A tyrosine on a loop of the target stands out at this site, met by side chains from two helices of the starting 66-residue minibinder. The target is the fucolectin tachylectin-4 pentraxin-1 domain-containing protein of Pinctada imbricata. All interfaces here are computer models, and their binding effects are predicted rather than measured.

Target sequence: MFETYYHTHLGNMSNLAYKKLTLQSSTFQNKRGRILSSDKAVDGINITNNEVHSCASTMEEARPYWYVDLGQEYCLKYVEIANRGDCCAQRLHDVEVTVAGHYKDFKKLCGFFKGPGTAGQIVVLNCPLKTKGRYVKIQIVDGIENFLTLCEVRVIGK

Starting binder, the first working design: MTFEEQIEEIMEANKDNADKMYDALAALRAKFDAAGGPETYTEFLQLWLQKNGERFRRTLDRAAEQ

Predicted complex (target, then binder):
């Protein structure tokens, strides 16, 4: 059995963001009190229909952002974003994913998604080799008012 | 002391270091889980953040400006 080989290549990598502490720049709440809080992006439920299971979403604003504290520094490989599938998929564009070793010091680019996104798209952004960080931020950066909607975010690393 | 009050103590005790403020908040999970209530720590914390998230973010940002 090649468990040592597979363990070396696969077994140490995991979704580092699962149920970790998150914040976002604002939080969408509809008139009926449904709250699209930042934790909906890391609850492990990869449903992209926002009417079936709530995604995380900001209000409409310029440069909306979402971030997660992974709890410690990790070696980061890639970030996956599950885009909204029931409507409005094109809102996901000009997305910058940055990484920080210390809070708010987001100077390391993991990747950029020009977009526009398609319905239910799983966007994969590969971080540069040897990217290390504790905090990961996802932000729409074109300066035009928009909603940042994230149905699931996975941060893959060790 | 309530867990909300413990969060307030964590914020004050770590007001000059945002990373340590996050560390302490994460460490509160073990005490919360040991208390054995019906709510998970994640659920408790997210409800607290819904009420206090803007203030918490401003506190973190000030701590990081050191």
């Amino acid at each position: 059995m090649f468990e040592t080989y597979y363990h070396t290549h696969l077994g140490n990598m995991s979704n580092l963001a699962y149920k970790k502490l998150t914040l976002q720049s604002s939080t969408f709440q509809n008139k009926r009190g449904r709250i699209l809080s930042s934790d909906k992006a890391v609850d492990g439920i990869n449903i992209t229909n926002n009417e079936v299971h709530s995604c995380a979403s900001t209000m409409e604003e310029a440069r909306p952002y979402w971030y997660v504290d992974l709890g410690q520094e990790y070696c980061l490989k890639y970030v996956e974003i599950a885009n909204r599938g029931d409507c409005c998929a094109q809102r996901l564009h000009d997305v910058e994913v940055t990484v920080a070793g210390h809070y708010k010091d987001f100077k390391k680019l993991c990747g950029f998604f020009k977009g526009p996104g398609t319905a239910g798209q799983i966007v994969v952004l590969n971080c540069p080799l040897k990217t290390k960080g504790r905090y990961v931020k996802i932000q729409i950066v074109d300066g035009i008012e928009n909603f940042l909607t994230l149905c699931e975010v996975r941060v893959i690393g060790k | 002391m309530t867990f909300e009050e413990q969060i307030e103590e964590i914020m004050e005790a770590n007001k000059d270091n945002a990373d340590k403020m996050y560390d302490a908040l994460a460490a509160l999970r073990a005490k919360f889980d040991a208390a054995g209530g019906p709510e998970t720590y994640t659920e408790f914390l997210q409800l607290w953040l819904q009420k206090n998230g803007e203030r918490f973010r401003r506190t973190l940002d000030r701590a990081a400006e050191q």

## Trial 1

With Arg29Gln and Thr42Gly, the binder is predicted to bind much more tightly. On helix 2, Arg29 has no steady partner, whereas glutamine hydrogen-bonds to the backbone of target Lys19. On helix 3, position 42 goes from grazing target Lys19 to grazing Ser37 and Asp39. The pose shifts, and binder Tyr22 gains target Leu23 and Tyr67. Glycine may allow a closer approach, though either replacement could be responsible. Both enter the working design.

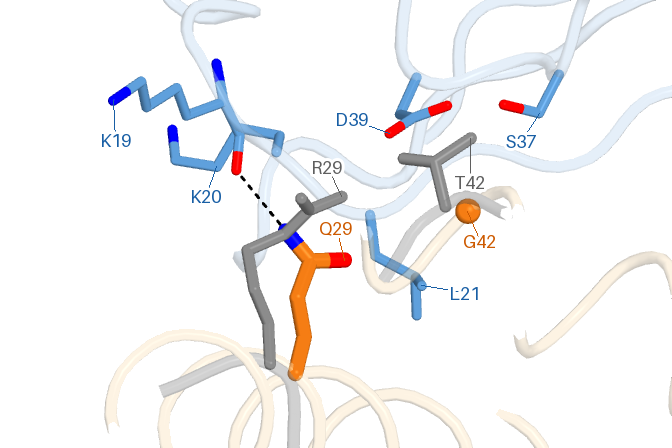
Arg29Gln and Thr42Gly near target Lys19, Ser37 and Asp39, with the old binder laid onto the new pose, old side chains gray, new ones orange and target residues blue. Throughout, dashed lines are the polar contacts of just the one model drawn; the text follows the consensus of the predictions, so the two can differ.

## Trial 2

Asp19Met with Leu60Asn is predicted to be very damaging, and no reliable pose emerges. In the working design, Asp19 on helix 2 hydrogen-bonds to target His102 and Tyr135 and to the backbone of Tyr103, the loop tyrosine against which binder Leu60 rests. Methionine cannot reproduce those bonds, and asparagine offers less nonpolar surface. Neither is kept.

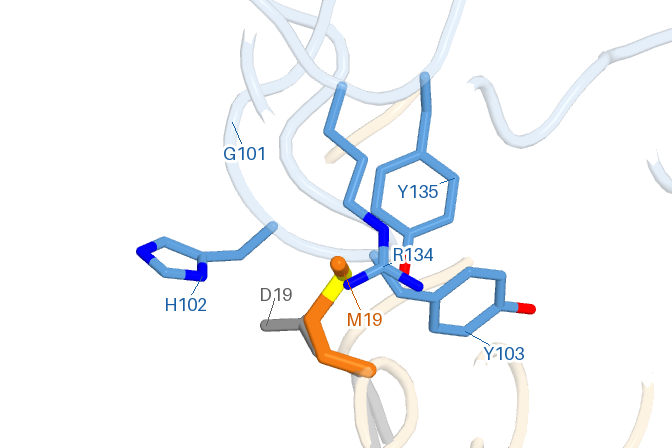
Asp19Met laid onto the earlier pose, near target His102, Tyr103 and Tyr135.

## Trial 3

Glu43Gln and Gln46Ser are expected to give a far weaker binder, which cannot be placed with confidence. On helix 3, the first removes the charge that pairs with target Lys40, and the second shortens a side chain that hydrogen-bonds to target Thr27. Either loss could matter, and the working design stands.

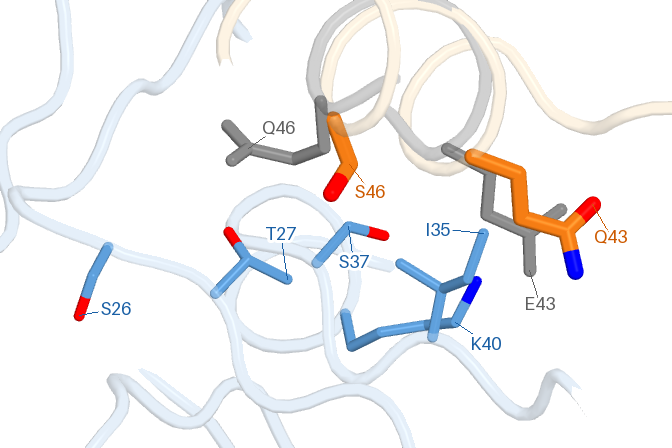
Glu43Gln and Gln46Ser on the earlier pose, beside target Thr27, Ile35 and Lys40.

## Trial 4

The Asp23Asn and Glu43Trp variant is predicted to bind much more weakly. Two salt bridges go: Asn23 makes only a hydrogen bond to target Arg134, while Trp43 still lies against target Ile35 but cannot pair with Lys40. Binder Leu47 also leaves Ile35. Both replacements are dropped.

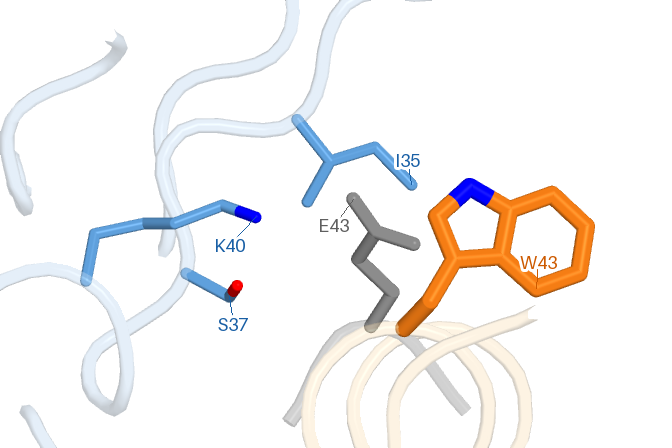
Glu43Trp beside target Ile35, Ser37 and Lys40.

## Trial 5

Tyr22Ile together with Arg57His is predicted to be advantageous. On helix 2, isoleucine keeps the tyrosine's packing against target Asp69, Tyr103 and Tyr135 but gives up Leu21, Leu23 and Tyr67. Position 57 loses a faint touch on target Tyr65. Meanwhile binder Gln29 gains target Leu21, and the Gly42 backbone bonds to target Asp39. A smaller side chain at 22 may let the helices settle, although its effect is not isolated. The working design takes both.

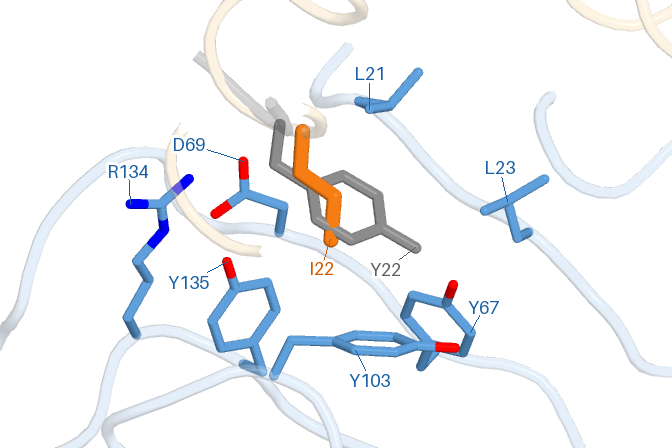
Tyr22Ile among target Leu21, Tyr67, Asp69, Tyr103 and Tyr135.

## Trial 6

Asp19Phe and Gly42Lys are predicted to be severely damaging, leaving no dependable pose. Phenylalanine lacks the oxygens that bond to target His102, Tyr103 and Tyr135, and lysine may crowd the spot where the binder backbone meets target Asp39. The pair is set aside.

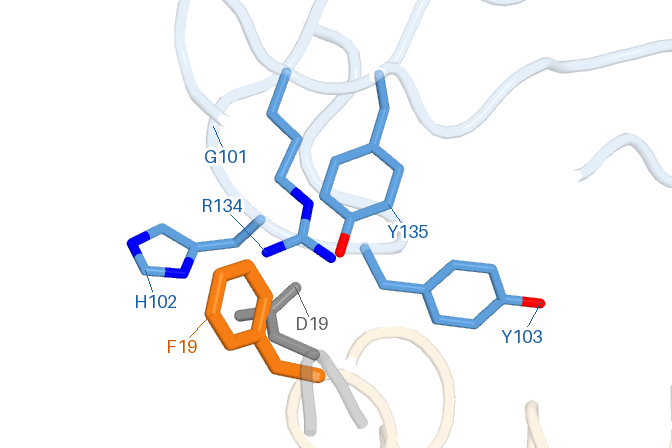
Asp19Phe with target His102, Tyr103, Arg134 and Tyr135.

## Trial 7

A much weaker binder is expected from Asp19Arg and Leu49Ile. Arginine trades the aspartate's hydrogen bonds for contact with target Arg134, where like charges probably repel, and binder Gln29 loses target Lys19 and Leu21. Position 49 only skims target Leu23 in either form. Neither replacement is retained.

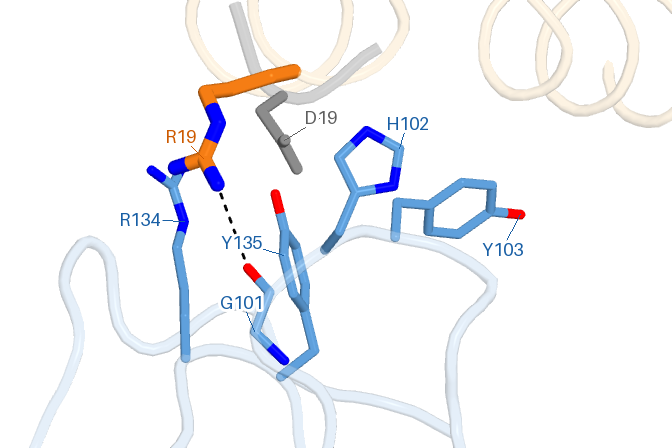
Asp19Arg near target His102, Arg134 and Tyr135.

## Trial 8

With Tyr41Arg and Leu49Phe, both on helix 3, the design is predicted to bind far more weakly. Tyr41 covers target Leu21, while arginine merely brushes target Lys19. Phe49 gains packing on target Leu23, but binder Asp19, Gln29 and Thr40 each lose a hydrogen bond. Arginine probably suits the nonpolar Leu21 poorly. The working design is unchanged.

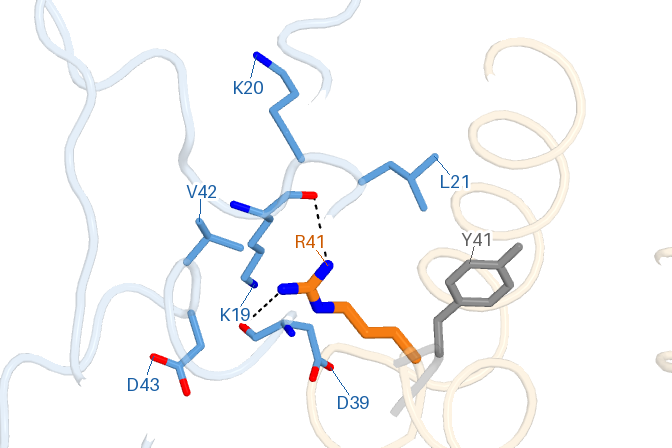
Tyr41Arg beside target Lys19, Leu21 and Asp39.

## Trial 9

Glu43Leu plus Leu60Tyr is predicted to be highly damaging and yields no trustworthy pose. Leucine cannot form the salt bridge to target Lys40, and tyrosine may be too bulky where Leu60 meets target Tyr103. Both are discarded.

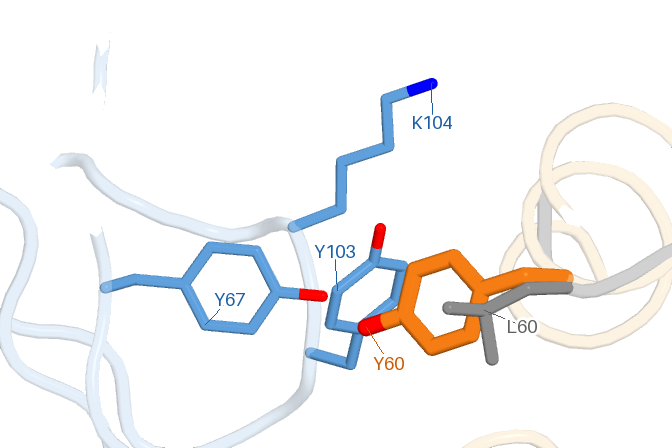
Leu60Tyr on the earlier pose, near target Tyr67, Tyr103 and Lys104.

## Trial 10

Ala18Ile and Ala26Val are expected to make a much weaker binder. These helix 2 positions still touch target Tyr103 and Leu21, respectively, but binder Asp19 loses its packing on target His102 and its bonds to Tyr103 and Arg134. The branched side chains may prop the helix away from the surface. The alanines stay.

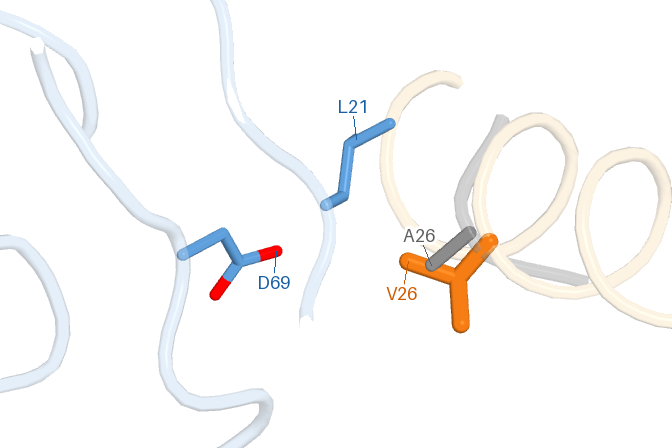
Ala26Val with target Leu21 and Asp69.

## Trial 11

Carrying Asp19His and Asp61Gln, the binder is predicted to bind far more weakly. It adopts a different pose, without the Asp19 network or the salt bridge from Asp61 to target Lys104. His19 only grazes target Leu21, and Gln61 target Gly71 and Arg134. The aspartates may help set the orientation, and both remain.

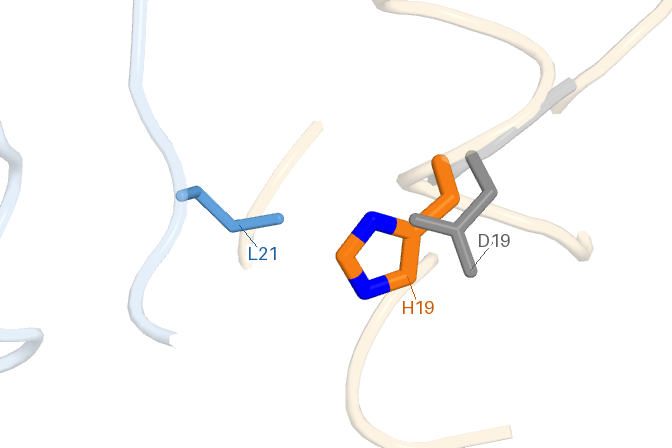
Asp19His near target Leu21, with the old binder laid onto the new pose.

## Trial 12

Leu25Val and Phe56Val are predicted to be very damaging. Position 25 hardly reaches target Leu21 before or after, while Val56 loses the ring's contact with target Leu23. Binder Gln29 and Tyr41 also come off target Leu21, suggesting that the smaller side chains unsettle nearby packing. Neither goes forward.

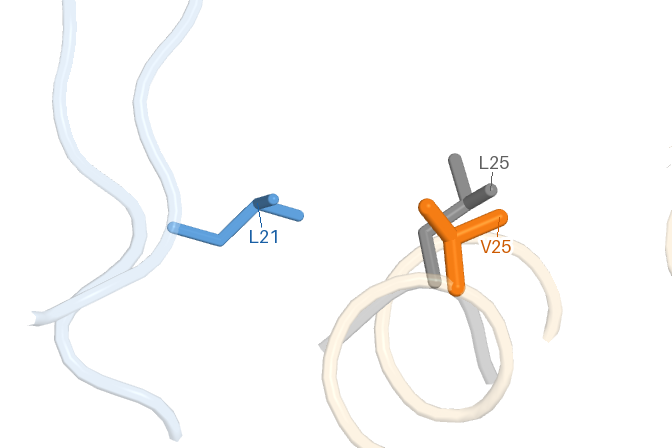
Leu25Val beside target Leu21.

## Trial 13

The Gln29Met and Asp61Tyr variant is expected to be a far weaker binder, and its placement is uncertain. Methionine cannot donate the hydrogen bond to the backbone of target Lys19, and tyrosine has no charge to offer target Lys104. The working design holds.

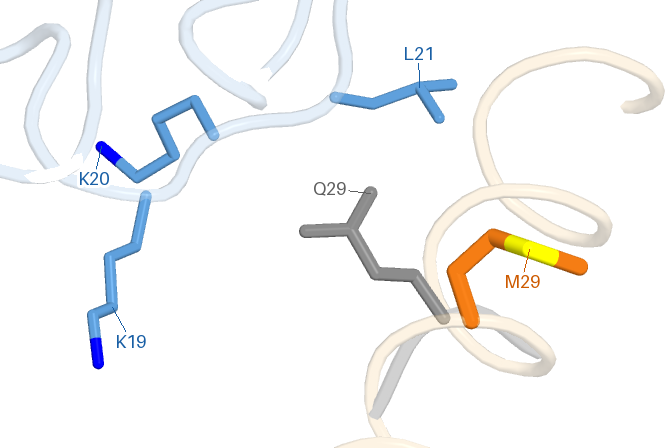
Gln29Met on the earlier pose, near target Lys19, Lys20 and Leu21.

## Trial 14

Gln29Ile with Leu60Pro is predicted to be severely damaging, with no convincing pose. Isoleucine removes the amide that bonds to target Lys19, and proline may distort helix 3 where it meets target Tyr103. The pair is not adopted.

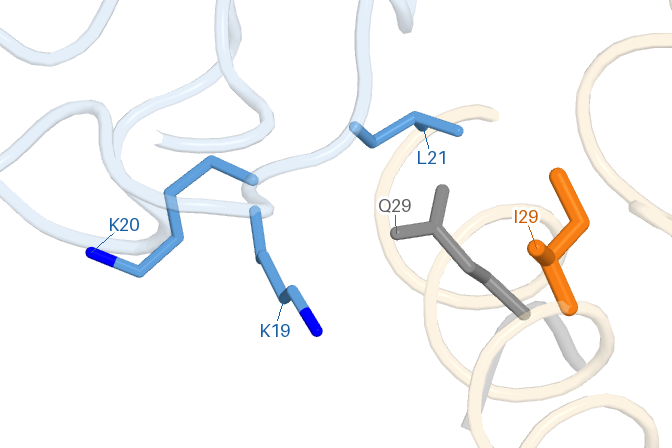
Gln29Ile on the earlier pose, beside target Lys19, Lys20 and Leu21.

## Trial 15

When Gln29Ile is paired with Leu47Val, the design is predicted to bind much more weakly. Ile29 loses the bond to target Lys19 and scarcely meets Leu21, while the shorter Val47 only skims target Ile35. New contacts from binder Gln46 and Leu49 apparently do not compensate. Both replacements are dropped.

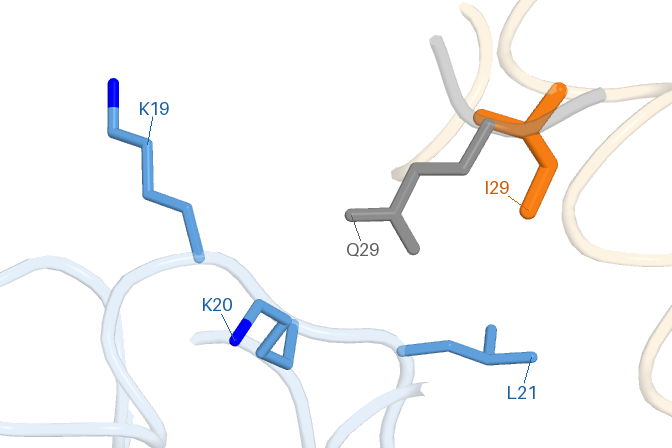
Gln29Ile with target Lys19, Lys20 and Leu21.

## Trial 16

Asp23Ala and Tyr41Phe are expected to give a stronger binder. Asp23 forms a salt bridge with target Arg134 but also sits near the like charge of target Asp69, whereas alanine has little contact with either. Phe41 keeps a ring on target Leu21. Binder Asp19 gains packing on target Tyr135, though binder Gly42 loses its bond to target Asp39. Relief of repulsion may outweigh the lost bridge, but the two replacements cannot be separated. Both join the working design.

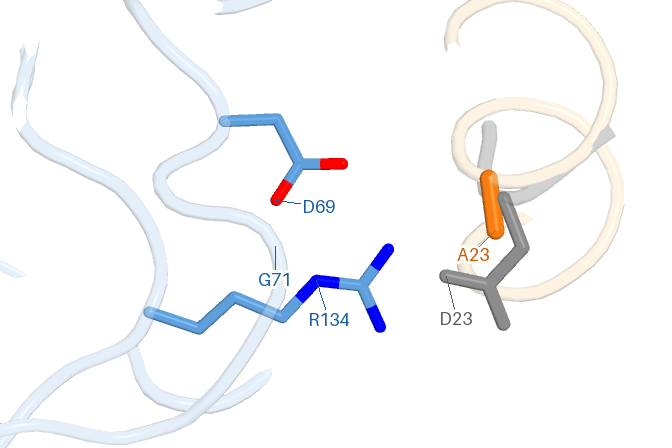
Asp23Ala near target Asp69, Gly71 and Arg134.

## Trial 17

Leu25Asn and Leu60Phe are predicted to be highly damaging, and no firm pose is found. Asparagine puts a polar group near target Leu21, and phenylalanine may fit against target Tyr103 less well than leucine. Both leucines stay.

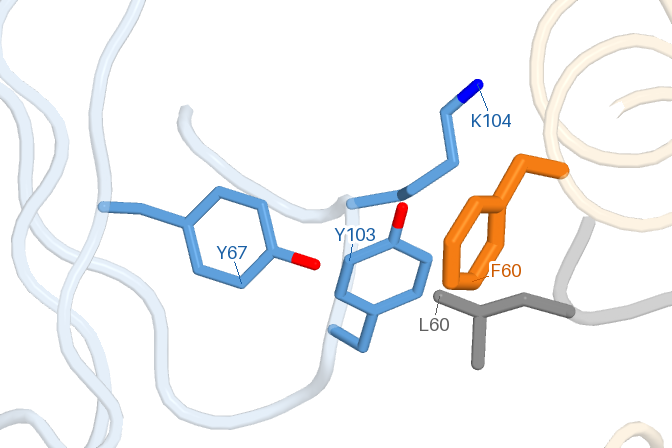
Leu60Phe on the earlier pose, near target Tyr67, Tyr103 and Lys104.

## Trial 18

A far weaker binder is expected with Phe56Asn and Asp61Gly, and its pose is unresolved. Helix 3 gives up both the ring on target Leu23 and the charge facing target Lys104, and glycine may also loosen the helix. Neither is kept.

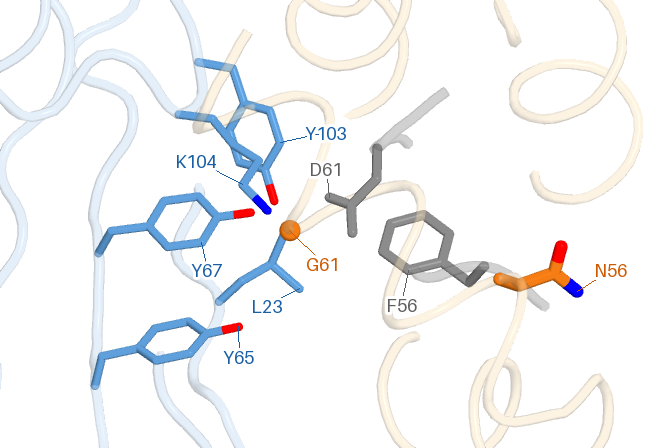
Asp61Gly and Phe56Asn on the earlier pose, with target Leu23, Tyr103 and Lys104.

## Trial 19

With Asp19Asn and Leu60Trp, the design is predicted to bind much more weakly and cannot be positioned reliably. Asparagine keeps the aspartate's shape but swaps an acceptor for a donor and loses the charge, which may upset the bonds around target His102. Tryptophan could equally crowd target Tyr103. The working design stands.

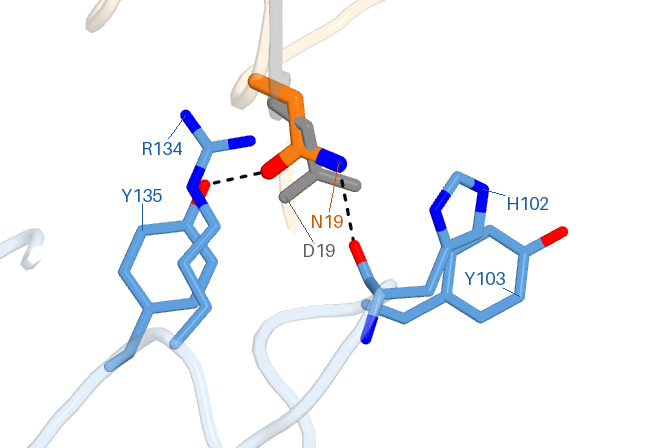
Asp19Asn among target His102, Tyr103, Arg134 and Tyr135.

## What the target wants

The best design is that of trial 16, predicted to bind far more tightly than the start. It carries Tyr22Ile, Asp23Ala, Arg29Gln, Tyr41Phe, Thr42Gly and Arg57His.

Final sequence: MTFEEQIEEIMEANKDNADKMIAALAALQAKFDAAGGPETFGEFLQLWLQKNGERFHRTLDRAAEQ

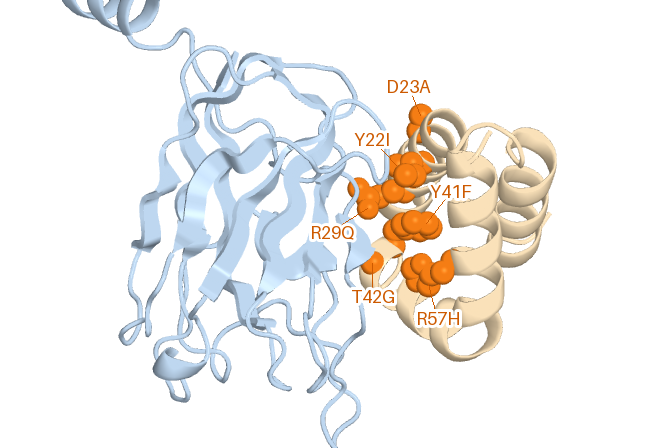
The final complex, with the target pale blue, the binder pale orange and side chains that differ from the start as orange spheres.

Every trial changes two positions, so single-residue preferences are inferences. On helix 2, the predictions favor aspartate at 19 to bond with target His102, Tyr103 and Tyr135, and glutamine at 29 for the backbone of target Lys19. They also favor a compact nonpolar residue at 22 and alanines at 18, 23 and 26.

On helix 3, they favor rings at 41 and 56 for target Leu21 and Leu23, and leucines at 47 and 60 for target Ile35 and Tyr103. Glycine suits 42, glutamine at 46 reaches target Thr27, and acids at 43 and 61 pair with target Lys40 and Lys104.

The predictions argue against replacing binder Asp19 or Leu60, removing either acid that faces a lysine, adding bulk at 18, 26 or 42, and shrinking the nonpolar side chains at 47 and 56.